A nanobody against a four-helix bundle protein from Alistipes

The starting design is a nanobody that lies across the helices of a four-helix bundle protein from Alistipes, using its three CDRs and part of its framework. Every structure and outcome here comes from a predictive model, and real binding may differ.

Target: MSKCNAEFVETIFGLMFETFWMAPYDPRRSDPVMACFERRARYASALLGKTKLASATEAQLYELRKAVADLEESVQWIGGSGLFPRADCTEALERVRRIRGVLAERRGVAAK

Starting nanobody: QVQLVESGGGLVQAGDSLRVSCAGSGFTFSDSVLGWFRQAPGKEREFVASILADDRTYYADSVRGRFTISRDNAESMMYLQMNSLKPEDTAVYYCAALTLDDDPSNPYGASLYWGQGTQVTVSS

Co-folded model of the target and the binder:
Amino acid sequence: MSKCNAEFVETIFGLMFETFWMAPYDPRRSDPVMACFERRARYASALLGKTKLASATEAQLYELRKAVADLEESVQWIGGSGLFPRADCTEALERVRRIRGVLAERRGVAAK
Amino acid sequence: QVQLVESGGGLVQAGDSLRVSCAGSGFTFSDSVLGWFRQAPGKEREFVASILADDRTYYADSVRGRFTISRDNAESMMYLQMNSLKPEDTAVYYCAALTLDDDPSNPYGASLYWGQGTQVTVSS
């Protein structure tokens, strides 16, 4: 049995705390792109961490797909901003797209 | 008010074991993603381990097989059992909690909370 959502949460933690990490007084913190990314990354992680994918309803999968799609959009904006190295942004985008792909292929179970 | 309080840090020798604990209050502990991070002097904070609301776990490669994260939702406690400690494990260890906000004006919000940290020092 796969631990897909644990791996997904760890991936997003890597984006927040490694790839796009910023010290408390880093001038990049004032860019709205980064505030938006942090909000979307926290929400996607919290939602994934609360949801068992094996038993997720279509409504739950819809919310997860939207949260991760919004996160992907923020990573694209970081890539266009020049605030981080291009290679790091490309890799981050690929990892988020892999999460989206797994979520897009799943079907929900009947709501209880 | 949200609080995360670590305890159990100390000075040990290489090869020893140590258990650090985190007490949480002021949020829905059982619905939260919990984790341990660490920061050595002059280095970036790094991920150590996480545990999801349904007890699924994930570990950084550097600690896999040596560290075990666990949670006790009834007592609102999280633990990190650290075995076979190495000098490279020396760091301040922080517990973290990520939970969905219960805020009607921001229904898609989530907050990340941090403890104060506990020092773990592993001498050779």
């Amino acid at each position: 049995m796969s631990k897909c959502n644990a791996e997904f949460v760890e991936t997003i933690f890597g984006l927040m705390f490694e790839t796009f990490w910023m010290a408390p007084y880093d001038p990049r913190r004032s860019d709205p792109v980064m505030a938006c990314f942090e909000r979307r990354a926290r929400y996607a992680s919290a939602l994934l961490g609360k949801t068992k994918l094996a038993s997720a309803t279509e409504a739950q999968l819809y919310e997860l797909r939207k949260a991760v799609a919004d996160l992907e959009e923020s990573v694209q904006w970081i890539g266009g901003s020049g605030l981080f190295p291009r290679a790091d942004c490309t890799e981050a985008l690929e990892r988020v797209r892999r999460i989206r792909g797994v979520l897009a292929e799943r079907r929900g179970v009947a709501a209880k | 008010q949200v609080q995360l309080v670590e305890s159990g840090g100390g000075l040990v020798q290489a090869g020893d074991s140590l258990r650090v604990s985190c007490a949480g209050s002021g949020f829905t502990f059982s619905d939260s993603v919990l984790g341990w991070f660490r920061q050595a002097p002059g280095k970036e904070r790094e991920f150590v381990a996480s545990i999801l609301a349904d007890d699924r776990t994930y570990y950084a490669d550097s600690v896999r097989g040596r560290f075990t994260i666990s949670r006790d939702n009834a007592e609102s406690m999280m633990y990190l059992q650290m075995n076979s400690l190495k000098p490279e494990d020396t760091a301040v260890y922080y517990c973290a909690a990520l939970t969905l906000d219960d805020d009607p004006s921001n229904p898609y919000g989530a907050s990340l909370y941090w403890g104060q940290g506990t020092q773990v020092t592993v001498s050779s």

Numbering runs sequentially along each chain, not by an antibody scheme. The nanobody's V33, F37, F47, L98, L112 and W114 cover the target's F13 and F17. In CDR2, L52 nestles against target N5, A6, V9 and G49, while in CDR3, L100 and Y108 lean on target Y43. All mutations are in the nanobody, and each round builds on the working design, the best so far.

Round 1 makes D31→E, D54→I and R56→Q, and in silico this looks like a large downgrade. Originally D31 forms a salt bridge with target K50, D54 touches target K52, and R56 hydrogen-bonds to target N5. The variant has no reliable placement, so we cannot see which contact suffers.

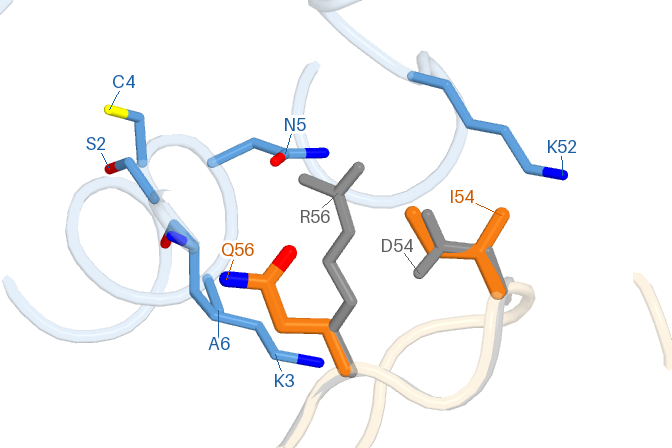
R56→Q and D54→I overlaid on the earlier pose near target N5 and K52, with old side chains gray, new ones orange and target residues blue. Throughout, dashed lines are the polar contacts of just the one model drawn; the discussion ignores those that don't recur across predictions.

Round 2 tries R56→H and L98→R, giving a much poorer predicted binder than the working design. L98 sits among target F13, R42, S45 and A46, and the variant cannot be placed with confidence. Burying a positive charge beside the target's arginine is plausibly costly, though H56 may contribute.

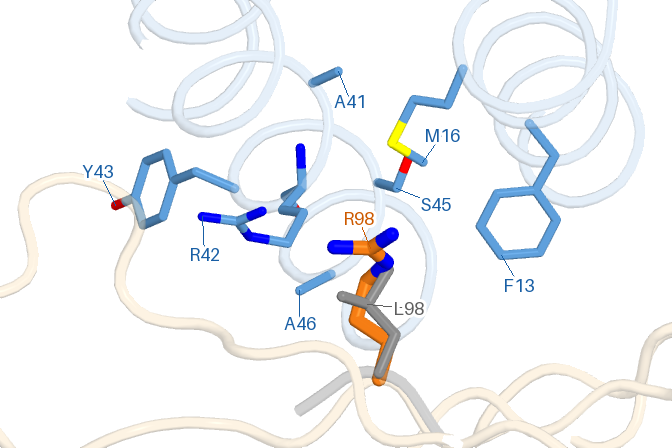
L98→R overlaid on the earlier pose, among target F13, R42, S45 and A46.

Following V33→N and A53→L in round 3, the modelled complex is far less stable. V33 rests on target F13 and G49, and A53 makes a backbone hydrogen bond to that glycine. No clear pose emerges. Asparagine may be too polar for the aromatic ring, or leucine too bulky for so close an approach.

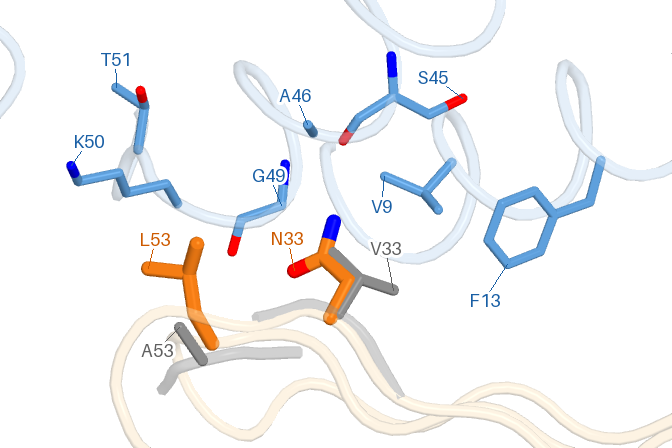
V33→N and A53→L overlaid on the earlier pose, near target F13 and G49.

Round 4 brings L52→F and L100→P, and the predicted consequence is a large loss, with no dependable pose. Phenylalanine could crowd the space L52 fills by target A6, V9 and G49. Proline could bend CDR3 where L100 meets target Y43 and A46.

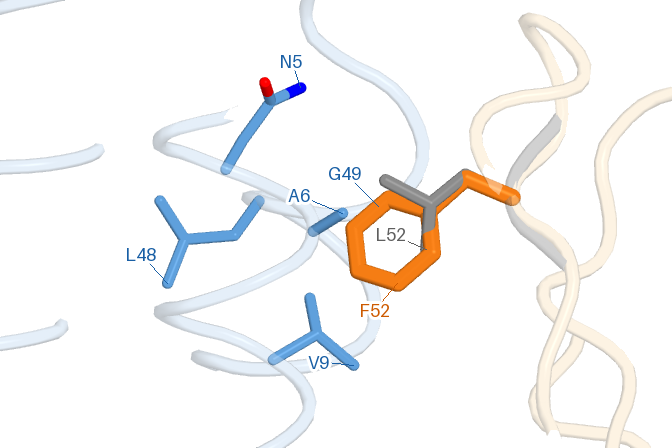
L52→F overlaid on the earlier pose, beside target N5, A6, V9 and G49.

With R56→Q and P107→K in round 5, predicted binding is much stronger than for the working design. Q56 gives up the hydrogen bond to target N5 and only brushes target S2, K3, N5 and A6, while D54 leaves target K52. K107 grazes target Y43, as the proline did. These contacts do not explain the gain, but both mutations enter the working design.

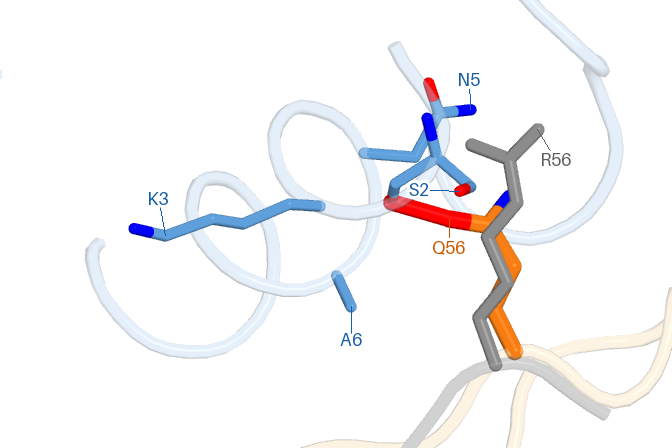
R56→Q beside target S2, K3, N5 and A6.

In round 6, A53→D, Q56→N and G109→S appear to compromise predicted binding severely. The pose becomes uncertain. Q56 and G109 made only light contacts, whereas A53 hugs the backbone of target G49, where a carboxylate might be hard to accommodate. None of the three can be singled out.

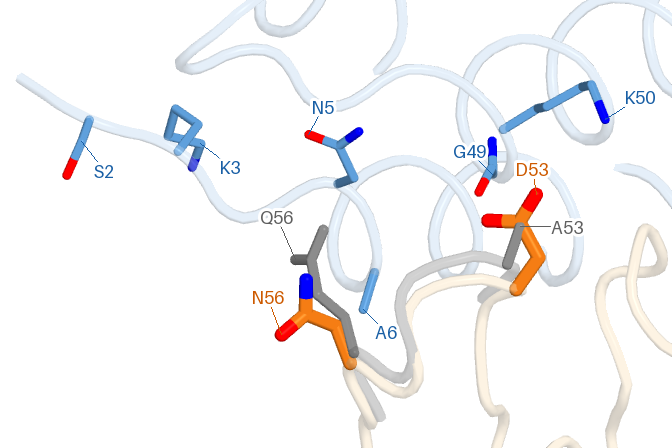
Q56→N and A53→D near target N5, A6, G49 and K50.

Round 7 pairs D31→E with Q56→N, which computationally looks like an upgrade. E31 preserves the salt bridge to target K50. N56 turns a glancing contact into hydrogen bonds with target N5 and the backbone of target S2, and D54 now bonds to that N5 and regains target K52. This polar network probably helps, and asparagine at 56 is evidently tolerable here. Both mutations are kept.

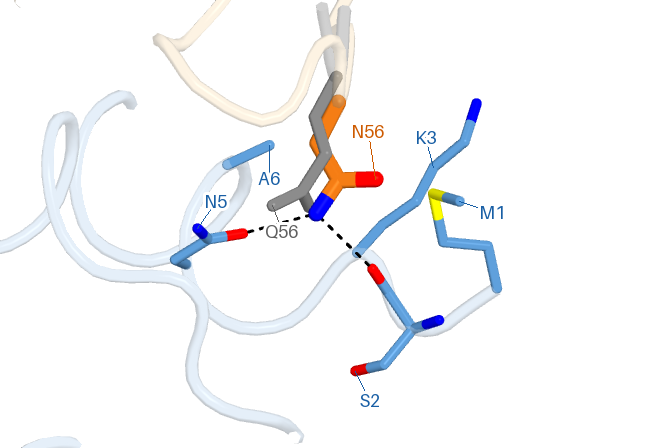
Q56→N beside target S2, K3 and N5.

Y108→F and L112→M, in round 8, yield a poorer predicted binder than the working design. F108 still lies against target Y43, and M112 reaches target F13 as well as F17. Elsewhere, E31 loses its close packing with target K50. That or the missing tyrosine hydroxyl may matter, but the contacts give no clear cause.

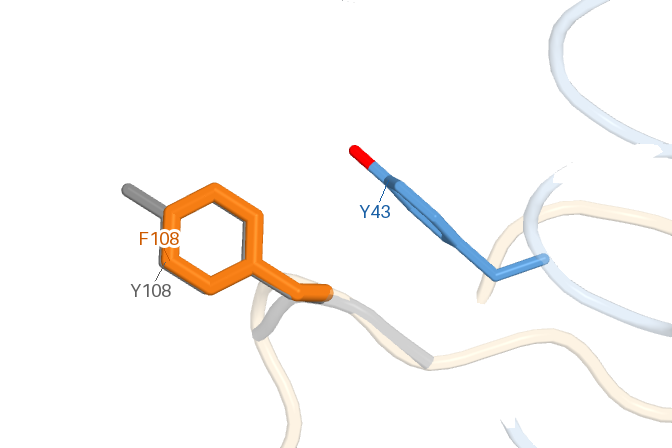
Y108→F next to target Y43.

After D54→S and L112→V in round 9, the complex is predicted to be much less stable, and its geometry is unresolved. Both side chains get shorter. Serine may fall short of target N5 and K52, which D54 contacts, and valine may not reach target F17 as leucine does.

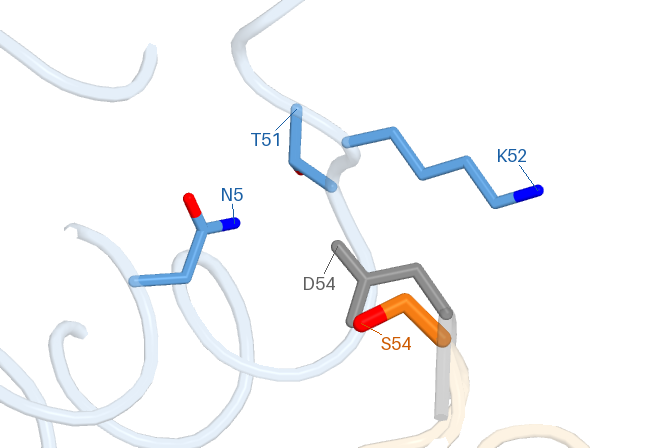
D54→S near target N5, T51 and K52.

Round 10 combines L52→F with N56→H, for a heavy computed loss and no trustworthy pose. The phenylalanine again has to fit the leucine's place near target V9 and G49, and histidine may not reproduce the hydrogen bonds from N56 to target S2 and N5.

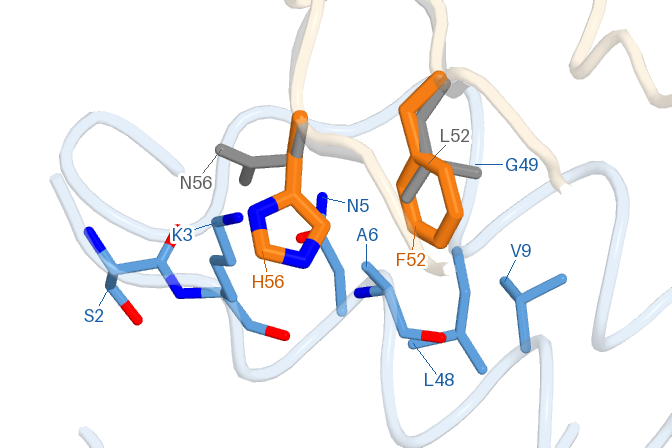
L52→F and N56→H overlaid on the earlier pose, near target S2, N5, V9 and G49.

For D54→I, N56→Q and L112→M in round 11, predicted binding comes out above that of the working design. I54 trades the aspartate's hydrogen bond for broad contact with target N5, G49, K50, T51 and K52, plus a backbone hydrogen bond to G49. Q56 bonds to the backbone of target S2, N5 and A6, and M112 spans target F13 and F17. These gains seem to outweigh the packing lost between E31 and target K50, and between V33 and target G49. All three are carried forward. The design now contains every mutation from round 1, differing from that variant only by K107 and M112, so context clearly matters.

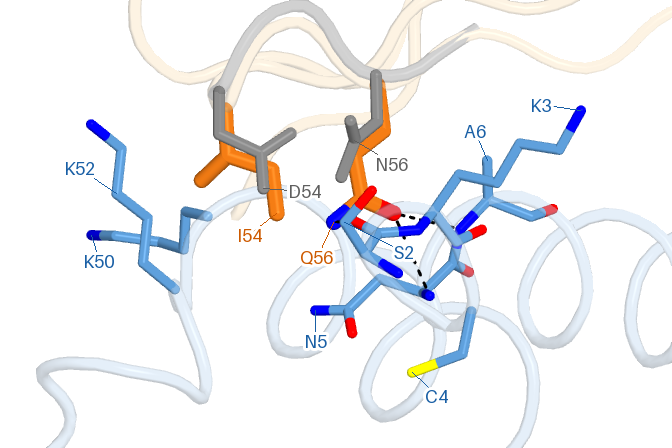
D54→I and N56→Q among target S2, N5, A6, K50 and K52.

Round 12 applies I54→D and Q56→R, which appear to weaken modelled binding sharply. D54 merely skims target K52, R56 holds only target S2, and A53 slips off target K50. Although V33 recovers target G49, much of CDR2's grip is gone, which supports the isoleucine and glutamine as a pair.

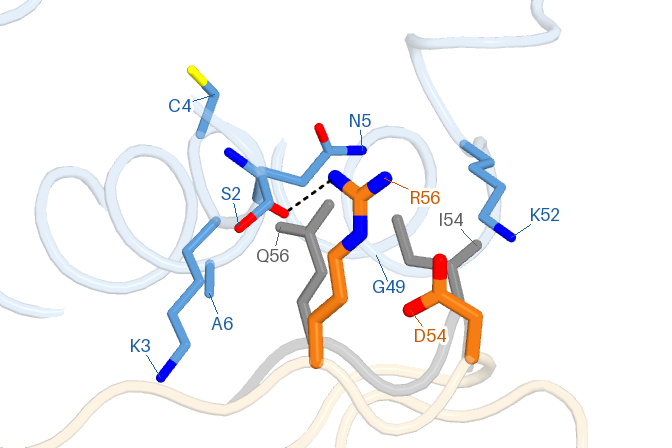
Q56→R and I54→D near target S2, N5, G49 and K52.

Round 13 introduces L100→T and A110→Y, and in the model this is a major downgrade, with no settled pose. L100 now contacts target Y43, A46, L47 and K50, a surface threonine would probably cover poorly. A110 lies close enough to target R42 to bond through its own backbone, so tyrosine may not fit.

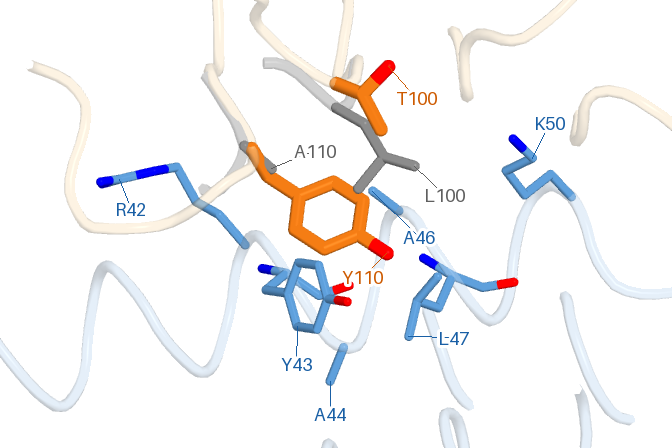
A110→Y and L100→T overlaid on the earlier pose, near target R42, Y43, A46 and L47.

In round 14, L52→Y, L98→V and K107→Y make a far poorer predicted binder, one that cannot be positioned reliably. K107 hardly engages target Y43, but both leucines are well embedded. Tyrosine may overfill the site by target V9, and valine may leave a gap by target F13.

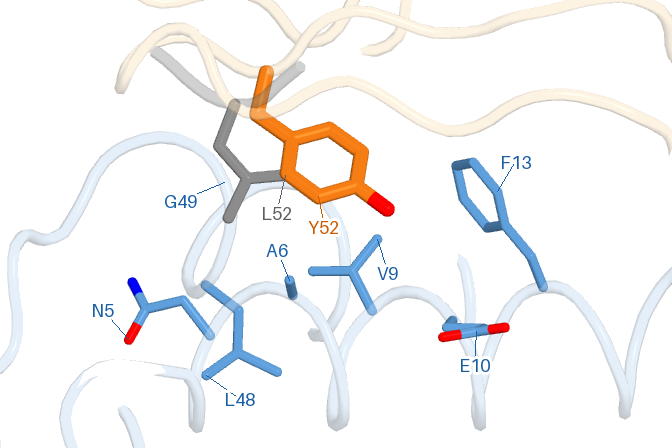
L52→Y near target N5, A6, V9 and G49.

Following Y108→N and S111→G in round 15, computed stability falls steeply. N108 only grazes target R39 and Y43, and G111 loses the serine's faint touch on target R42. M112 picks up that arginine and V33 picks up target G49, but A110 loses its hydrogen bond to target R42 and I54 its packing on target G49. Losing the ring and adding a flexible glycine may loosen CDR3.

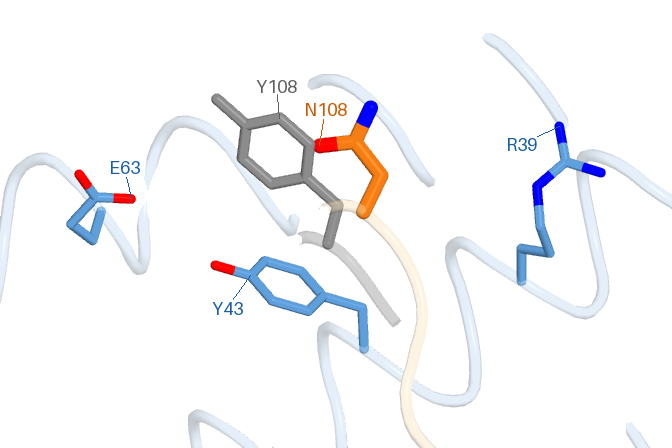
Y108→N near target R39, Y43 and E63.

Round 16 makes L52→F, I54→D and K107→R, and the predicted result is a large loss, without a credible pose. Arginine keeps the charge at the periphery, so the likelier causes are crowding at 52 and the removal of isoleucine's contacts along target G49 to K52.

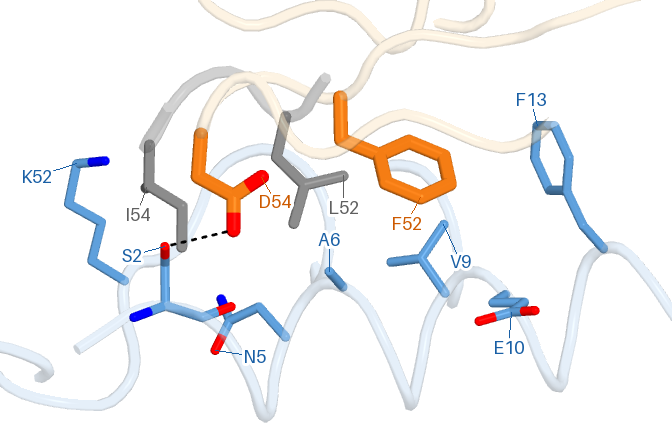
I54→D and L52→F near target N5, A6, V9 and K52.

The best design overall is that of round 11, carrying D31→E, D54→I, R56→Q, P107→K and L112→M. It is predicted to bind far better than the start, with a confidently modelled interface.

Final nanobody: QVQLVESGGGLVQAGDSLRVSCAGSGFTFSESVLGWFRQAPGKEREFVASILAIDQTYYADSVRGRFTISRDNAESMMYLQMNSLKPEDTAVYYCAALTLDDDPSNKYGASMYWGQGTQVTVSS

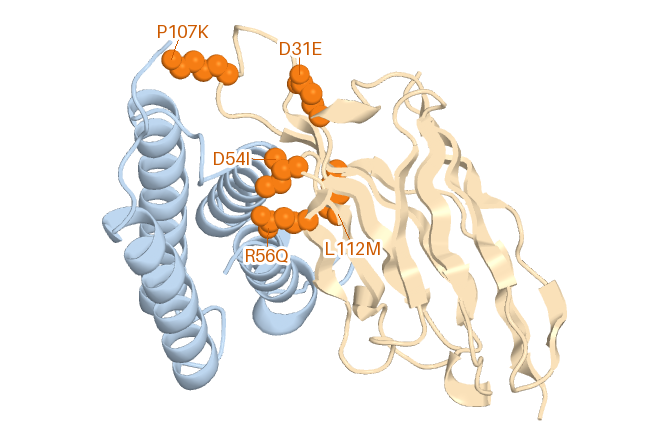
The final complex, with the target pale blue, the nanobody pale orange and side chains that differ from the start as orange spheres.

The predictions favor a binder that covers target F13 and F17 with nonpolar side chains, here V33, F37, F47, L98, M112 and W114. In CDR2 they favor leucine at 52, a small residue at 53, and isoleucine at 54 along the target's G49 to K52, paired with glutamine at 56 to bond to the target's N-terminal backbone. An acidic residue at 31 complements target K50. In CDR3, L100 and Y108 suit target Y43, and a small residue at 110 lets the backbone reach target R42. Lysine at 107 accompanies the improved designs, though its light contact does not say why.

The models argue against aromatics at 52, bulk or charge at 53, histidine at 56, a return to arginine there, and shorter or polar replacements for the nonpolar anchors. Since mutations always came in groups, these preferences are inferences, and a residue that fares badly in one combination may serve well in another.